Target, a PqqD family protein from Gammaproteobacteria: MNHLQSIIGRATQVCYTQIAHDEIVILNPIDENFYHLNESAVDLWLSLETPKTVLELAQVLAKKYAGHAKLYQQDVIDWIDDTKQKGILITMENVNATTHA

Starting binder, a 120-residue nanobody (VHH): QVQLQESGGGLVQPGGSLRLSCTASESIFRFNLMGWYRQISGKERELVARISIKSDLTDYSDSVKGRFTITRDNTKNTVYLQMNSLKRGDTAVYYCNAFPPVTSNGRSIWGQGTQVTVSS

This is the structural model for those sequences.
């Protein structure tokens, strides 16, 4: 279960290619699958060049697509859960508990 | 492919009212958010109002809060924008937008726009 303060990162084994401004293809070499991301999923993926909290990811969408982050929170949670099942995102261990870094 | 059809724009005097409609060619339940943006001449497109299809949570820009109301009719796959107390600064092309779930890996959909002109 992802909480608003859970820290999300890219899995270290994956690589990706941006094939258009709003389209990315990700390879997960463990399951040997390609995953396509479009539009808002690309925005979230690119922002995860550095780890971010769930709340920060909702704020990425709110900044680009307008509205309050609250409108995006559940959609982001759902996307994280789905994308973690694909093995291309991870929830970081919260050893240092730093959402402020 | 889903299409959005706007209607209800036109010319009104300051203080007047208009009601915009946006009808989707398919069920609106395939989207997370629907709403309205506007482009005032010489400015960037800006959010006016949005409604969450799942939760009915709404969001309004500060410039329209208290004057505009977004609602929906699920049986008609239609979202409405009731615009009251219109001001000259509300003159713009108004665009309907539908934002799919991020998990659907879909793209947002825009209507063609409808002109609202507030002039005496």
């Amino acid at each position: 279960m992802n909480h608003l303060q859970s820290i999300i990162g890219r899995a270290t084994q994956v690589c990706y290619t941006q094939i258009a401004h709003d389209e990315i293809v990700i390879l997960n070499p463990i399951d040997e699958n390609f995953y396509h991301l479009n539009e808002s999923a690309v925005d979230l993926w690119l922002s995860l060049e550095t780890p971010k909290t769930v709340l920060e990811l909702a704020q990425v969408l709110a900044k680009k697509y307008a509205g309050h982050a609250k409108l995006y929170q559940q959609d982001v949670i759902d996307w994280i859960d789905d994308t973690k099942q694909k093995g291309i995102l991870i929830t970081m261990e919260n050893v240092n508990a730093t959402t402020h870094a | 492919q889903v299409q959005l059809q706007e209607s209800g724009g036109g010319l009104v005097q300051p203080g007047g009212s208009l009601r915009l409609s946006c009808t989707a060619s398919e069920s609106i339940f395939r989207f997370n958010l629907m709403g309205w943006y506007r482009q005032i001449s010489g400015k960037e497109r800006e959010l006016v109002a949005r409604i969450s299809i799942k939760s009915d949570l709404t969001d309004y820009s500060d410039s329209v809060k208290g004057r505009f109301t977004i609602t929906r009719d699920n049986t008609k796959n239609t979202v409405y924008l009731q615009m009251n107390s219109l001001k000259r600064g509300d003159t713009a092309v108004y665009y309907c937008n539908a934002f799919p779930p991020v998990t659907s890996n879909g793209r947002s959909i825009w209507g063609q726009g409808t002109q609202v002109t507030v002039s005496s």

Residues were numbered sequentially along each chain, without antibody numbering conventions. All structures and outcomes were computed, with the effects of mutations inferred from predicted interfaces and never measured.

The site was largely helical. On one side, the binder's CDR1, CDR2 and framework met target Y65 through Y72. On the other, CDR3 lay across target S40, A41, L44 and W79 and reached N38 and the acidic D22, E39, D75 and D78. Each design was made from, and compared with, the best so far, called the incumbent. All mutations were in the binder.

## Design 1

With F99→W and R107→H, both in CDR3, the nanobody was predicted to bind more weakly. W99 kept the phenylalanine's packing against target Y65 and Y72 and added S40. H107, shorter than arginine and mostly uncharged, still touched target E39 but lost the salt bridge to D22 and the hydrogen bond to N38. These losses may have outweighed the added packing, although the mutations were not tested separately.

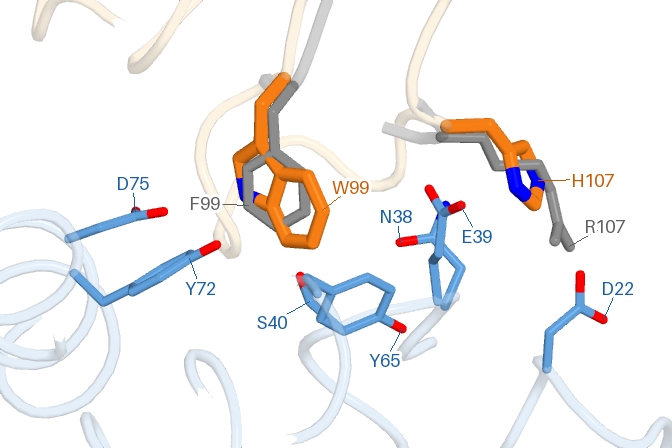
R107→H and F99→W near target D22, N38, E39, Y65 and Y72, with old side chains gray, new ones orange and target residues blue. These views use one predicted model apiece and draw its polar contacts as dashes; some don't hold up in repeat predictions, and the text doesn't count them.

## Design 2

The CDR3 mutations T103→P and R107→N gave much weaker predicted binding. T103 had rested on target D78 and W79, and R107 had paired with D22. The variant could not be placed reliably, so its contacts were unknown. Proline restricts the backbone and may have distorted the loop, but the lost charge was also a possible cause.

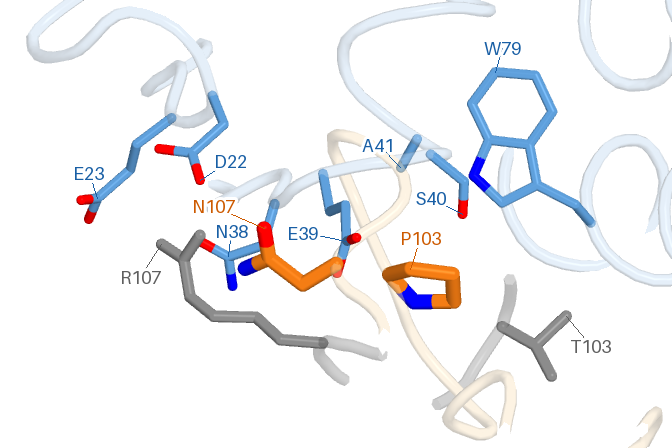
R107→N and T103→P laid onto the incumbent's pose, near target D22, N38, E39 and W79.

## Design 3

A design carrying F99→S and T103→G was predicted to bind more weakly. Both mutations removed bulk from CDR3. S99 made no persistent contact in place of the ring against target Y65 and Y72, and G103 only grazed A41 and W79. Binder Y37 and D59 also lost hydrogen bonds, to target Y65 and H68 respectively, suggesting that the loosening spread beyond the loop.

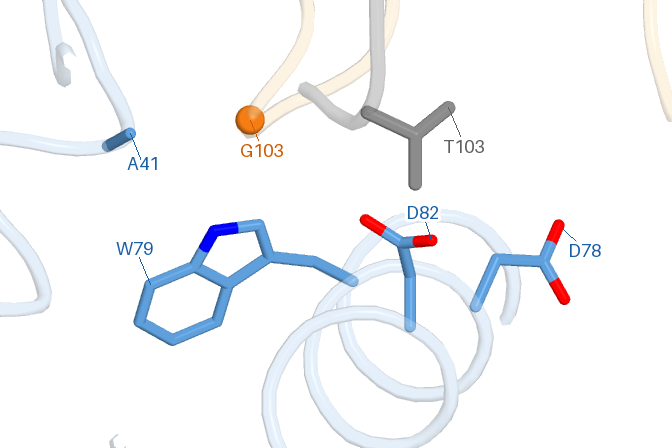
T103→G beside target A41, D78, W79 and D82.

## Design 4

Predicted binding weakened with V102→N and N105→Q in CDR3. V102 had sat among target S40, A41, L44, D75 and W79. N102 added side-chain hydrogen bonds to S40 and D75 but lost A41, and an amide may be costly to bury beside such nonpolar groups. The longer Q105 engaged target H36 but gave up L37 and N38. Elsewhere, the hydrogen bond from binder N32 to target D75 disappeared.

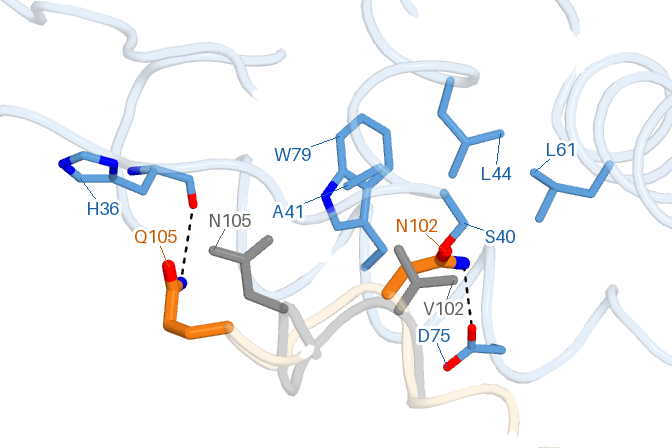
V102→N and N105→Q with target H36, S40, A41, L44, D75 and W79.

## Design 5

Combining L33→F in CDR1 with L57→R in CDR2 left the nanobody predicted to bind far more weakly. L33 had packed against target L71 and Y72, and L57 against K70. No dependable bound arrangement emerged. Crowding by the larger ring and repulsion between R57 and target K70 were both plausible, but neither could be confirmed.

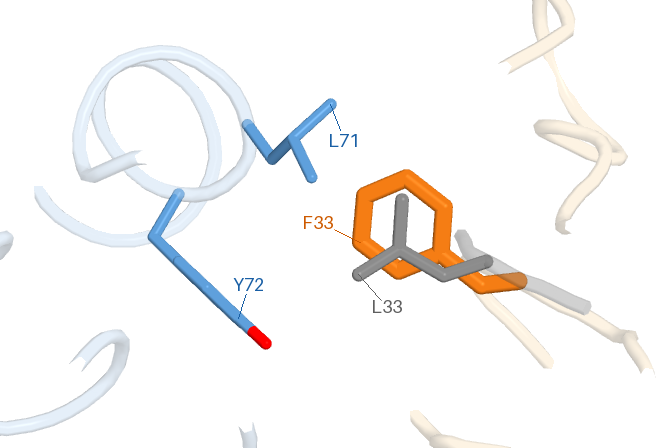
L33→F beside target L71 and Y72.

## Design 6

With D59→Y in CDR2 and T103→N in CDR3, the design was predicted to bind more tightly. Y59 gave up the aspartate's hydrogen bonds to target H68 and lay against G67, H68 and L71. A broad ring may suit this patch, where glycine leaves the backbone exposed next to a leucine. N103 kept contact with target W79 and exchanged D78 for D82. Neither mutation could be credited alone, and both were carried forward in the new incumbent.

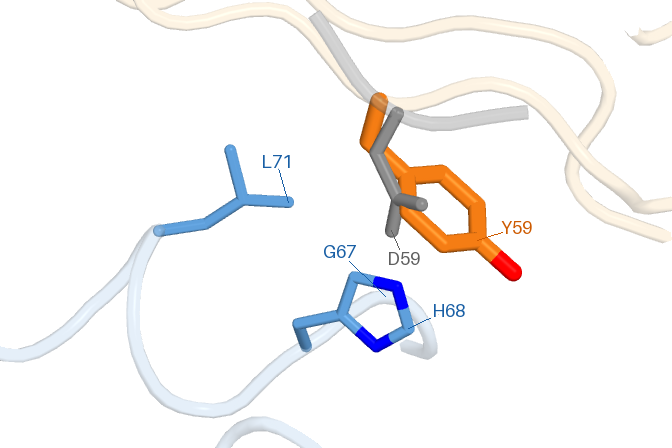
D59→Y against target G67, H68 and L71.

## Design 7

The CDR3 pair N105→L and S108→I was predicted to bind much more weakly. L105 touched target H36 but lost the backbone hydrogen bond to N38. I108 packed against target E39 and Y65 and kept its backbone bond to E39, but could not replace the hydrogen bond from the serine hydroxyl. Hydrophobic side chains probably matched this polar edge of the site poorly.

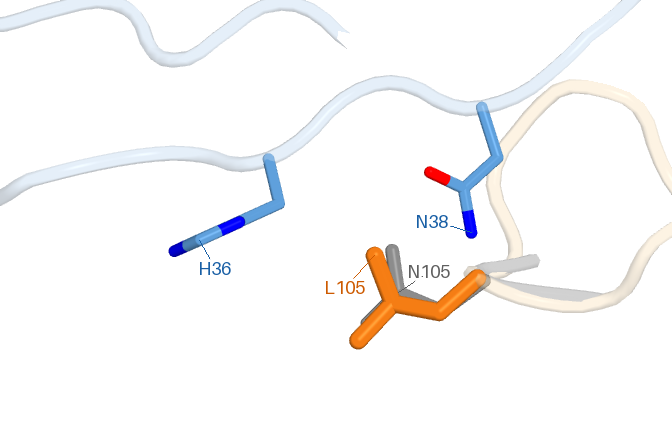
N105→L near target H36 and N38.

## Design 8

A large drop in predicted binding followed V102→P and N103→L in CDR3. P102 still packed among target A41, D75 and W79, with L44 replacing S40, but proline has no backbone NH and the hydrogen bond to D75 was lost. L103 left target W79 and touched only the charged D82. The result suggested that nonpolar packing alone was not enough at this part of the loop.

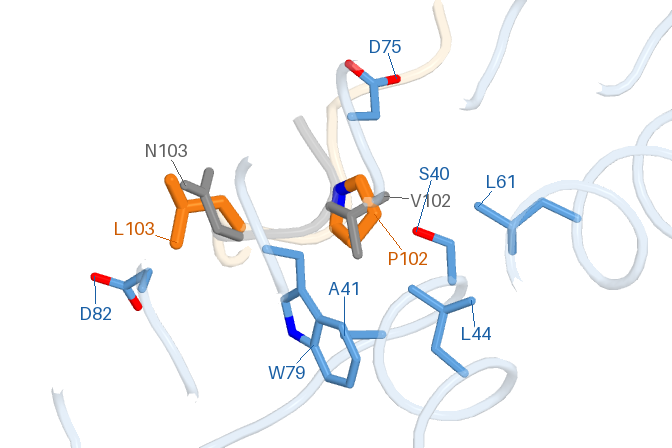
V102→P and N103→L among target A41, L44, D75, W79 and D82.

## Design 9

The design with L33→T in CDR1 and R50→I in CDR2 was predicted to bind more weakly. T33 no longer held the leucine's contact with target Y72. R50 had hydrogen-bonded to target Y72 and the backbone of Y65 while packing against L71, whereas I50 merely brushed that region. Both replacements appeared too short, and isoleucine also lacks side-chain hydrogen-bond donors.

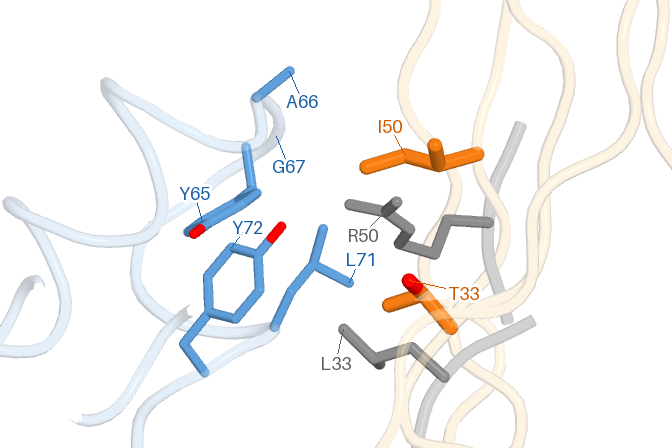
R50→I and L33→T facing target Y65, A66, G67, L71 and Y72.

## Design 10

Introducing F99→Y and N105→G into CDR3 made predicted binding far weaker. Y99 stayed on target Y65 but lost S40 and Y72, while G105 preserved the backbone hydrogen bond to N38. These modest changes did not readily explain so large an effect. A poorly accommodated hydroxyl or greater loop flexibility might have contributed.

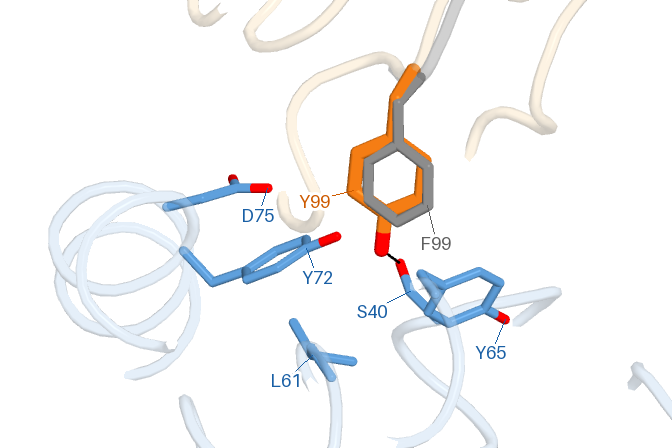
F99→Y near target S40, Y65 and Y72.

## Design 11

With V102→D and N103→G in CDR3, the nanobody was predicted to bind much more weakly. Its position on the target was too uncertain to assign contacts. In the incumbent's arrangement, D102 would put a negative charge beside target D75 and the nonpolar A41 and W79, a likely penalty. G103 would also remove the side chain that had met target W79 and D82.

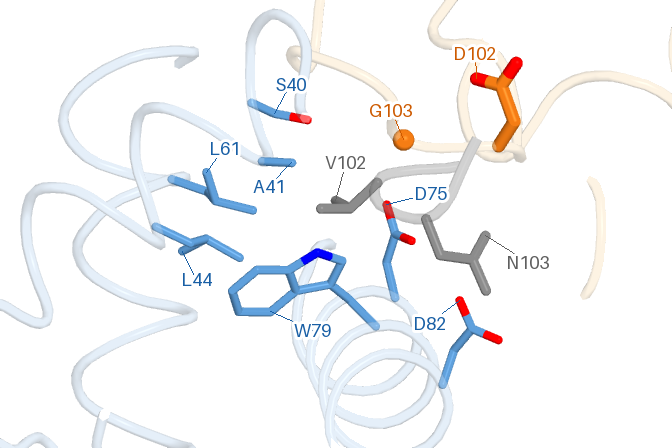
V102→D and N103→G laid onto the incumbent's pose, near target A41, D75, W79 and D82.

## Design 12

Far weaker binding was predicted for N32→D in CDR1 together with R107→L in CDR3. In the incumbent, N32 hydrogen-bonded to target D75, and R107 formed salt bridges with D22 and E23. The variant yielded no trustworthy pose. Both mutations made the binder more negative against an acidic surface, and D32 in particular might have been repelled by target D75.

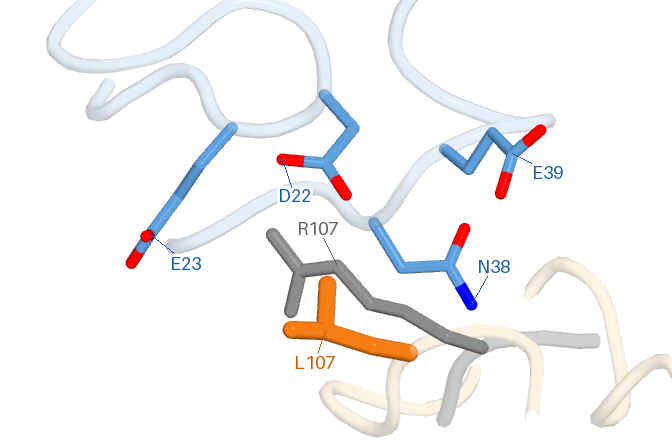
R107→L near target D22, E23, N38 and E39.

## Design 13

The CDR2 mutations R50→H and L57→F were predicted to weaken binding. H50 kept contact with target L71 but lost the hydrogen bonds to Y72 and the Y65 backbone. F57 also touched target L71 but no longer met K70. As with isoleucine, the shorter side chain at position 50 suggested that arginine's reach mattered, though each replacement came with a second mutation.

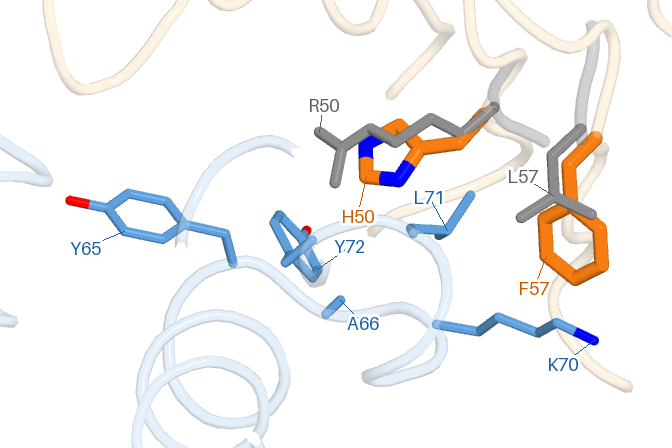
R50→H and L57→F with target Y65, K70, L71 and Y72.

## Design 14

A design carrying G106→T and R107→N in CDR3 was predicted to bind more tightly. G106 had only skimmed target N38 and E39, whereas T106 made a backbone hydrogen bond to N38 as binder N105 lost its own. N107 gave up the salt bridges to target D22 and E23 and hydrogen-bonded to the E39 backbone. Those bridges were thus dispensable here, perhaps because the loop fitted more closely along the target chain. R107→N had also appeared in design 2, which cast more suspicion on the proline there. Both mutations entered the incumbent.

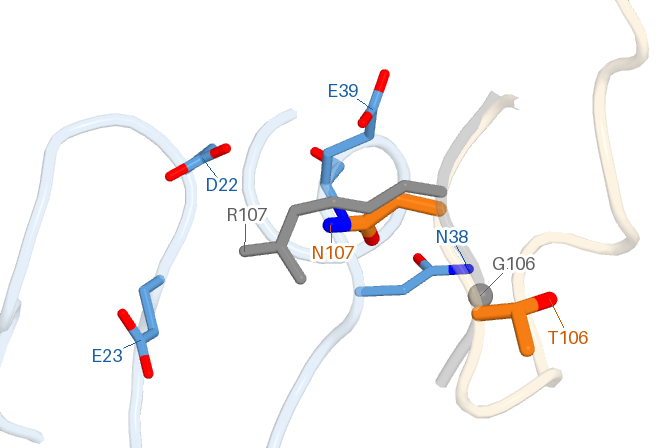
R107→N and G106→T beside target D22, E23, N38 and E39.

## Design 15

Predicted binding tightened with F99→M and S108→K in CDR3. M99 kept contact with target Y65 but lost S40 and Y72. K108 replaced the serine's side-chain hydrogen bond to target E39 with a salt bridge, along with packing and a backbone hydrogen bond. Charge pairing offered the more obvious explanation, although the flexible methionine may have helped the loop settle. The pair was retained in the incumbent.

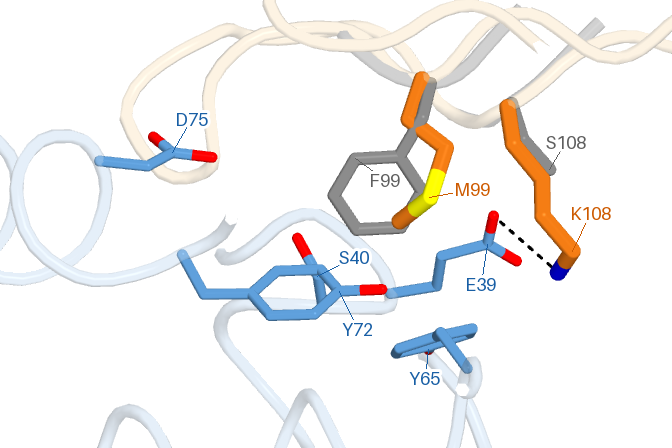
F99→M and S108→K with target E39, S40, Y65 and Y72.

## Design 16

With N32→S in CDR1 and M99→F in CDR3, the design was predicted to bind far more weakly. The shorter S32 lost the hydrogen bond to target D75 and found no lasting replacement. F99 regained target S40 and Y72 alongside Y65, so broader packing there did not rescue the design. The loss at position 32 was a plausible cause, but phenylalanine may also have suited the altered loop less well.

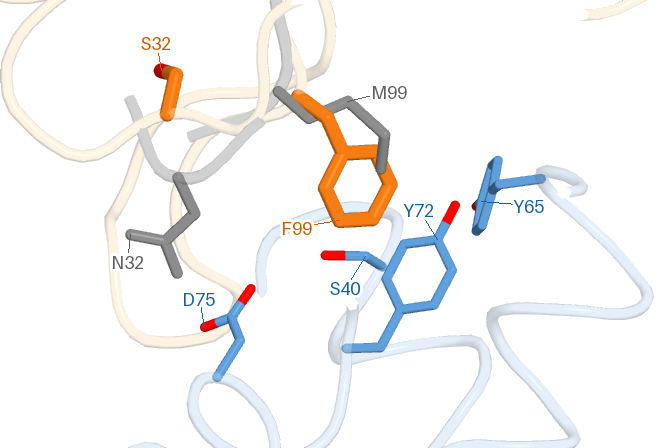
M99→F and N32→S near target S40, Y65, Y72 and D75.

## The best design and the target's preferences

Design 15 was the best overall and was predicted to bind far more tightly than the starting nanobody, with a confidently modelled interface. It carried D59→Y, F99→M, T103→N, G106→T, R107→N and S108→K.

Its sequence was: QVQLQESGGGLVQPGGSLRLSCTASESIFRFNLMGWYRQISGKERELVARISIKSDLTYYSDSVKGRFTITRDNTKNTVYLQMNSLKRGDTAVYYCNAMPPVNSNTNKIWGQGTQVTVSS

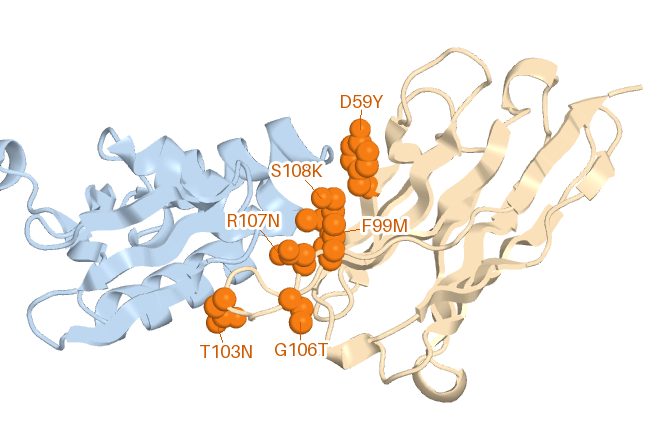
The final complex, with the target pale blue, the binder pale orange and side chains that differ from the start shown as orange spheres.

Because mutations came in pairs, preferences at single positions remained inferences. At the center, the predictions favored a compact nonpolar valine at binder position 102, fitted among target S40, A41 and W79 with its backbone free to bond to D75. Neutral amides suited binder positions 32 and 103, which hydrogen-bonded to target D75 and D82, respectively.

Around target Y65 through Y72, the predictions favored leucines at binder positions 33 and 57, a tyrosine ring at 59, methionine at 99 and a long hydrogen-bond donor, arginine, at 50. Along target N38 and E39, they favored hydrogen bonds from the CDR3 backbone, with polar T106 and N107 and a positive K108 paired with E39.

The predictions disfavored designs that placed acidic residues near target D75, put proline at binder position 102 or 103, shortened the side chains at 32, 33 or 50, introduced glycine at 103 or 105, or set aliphatic side chains against the polar edge at target N38 and E39.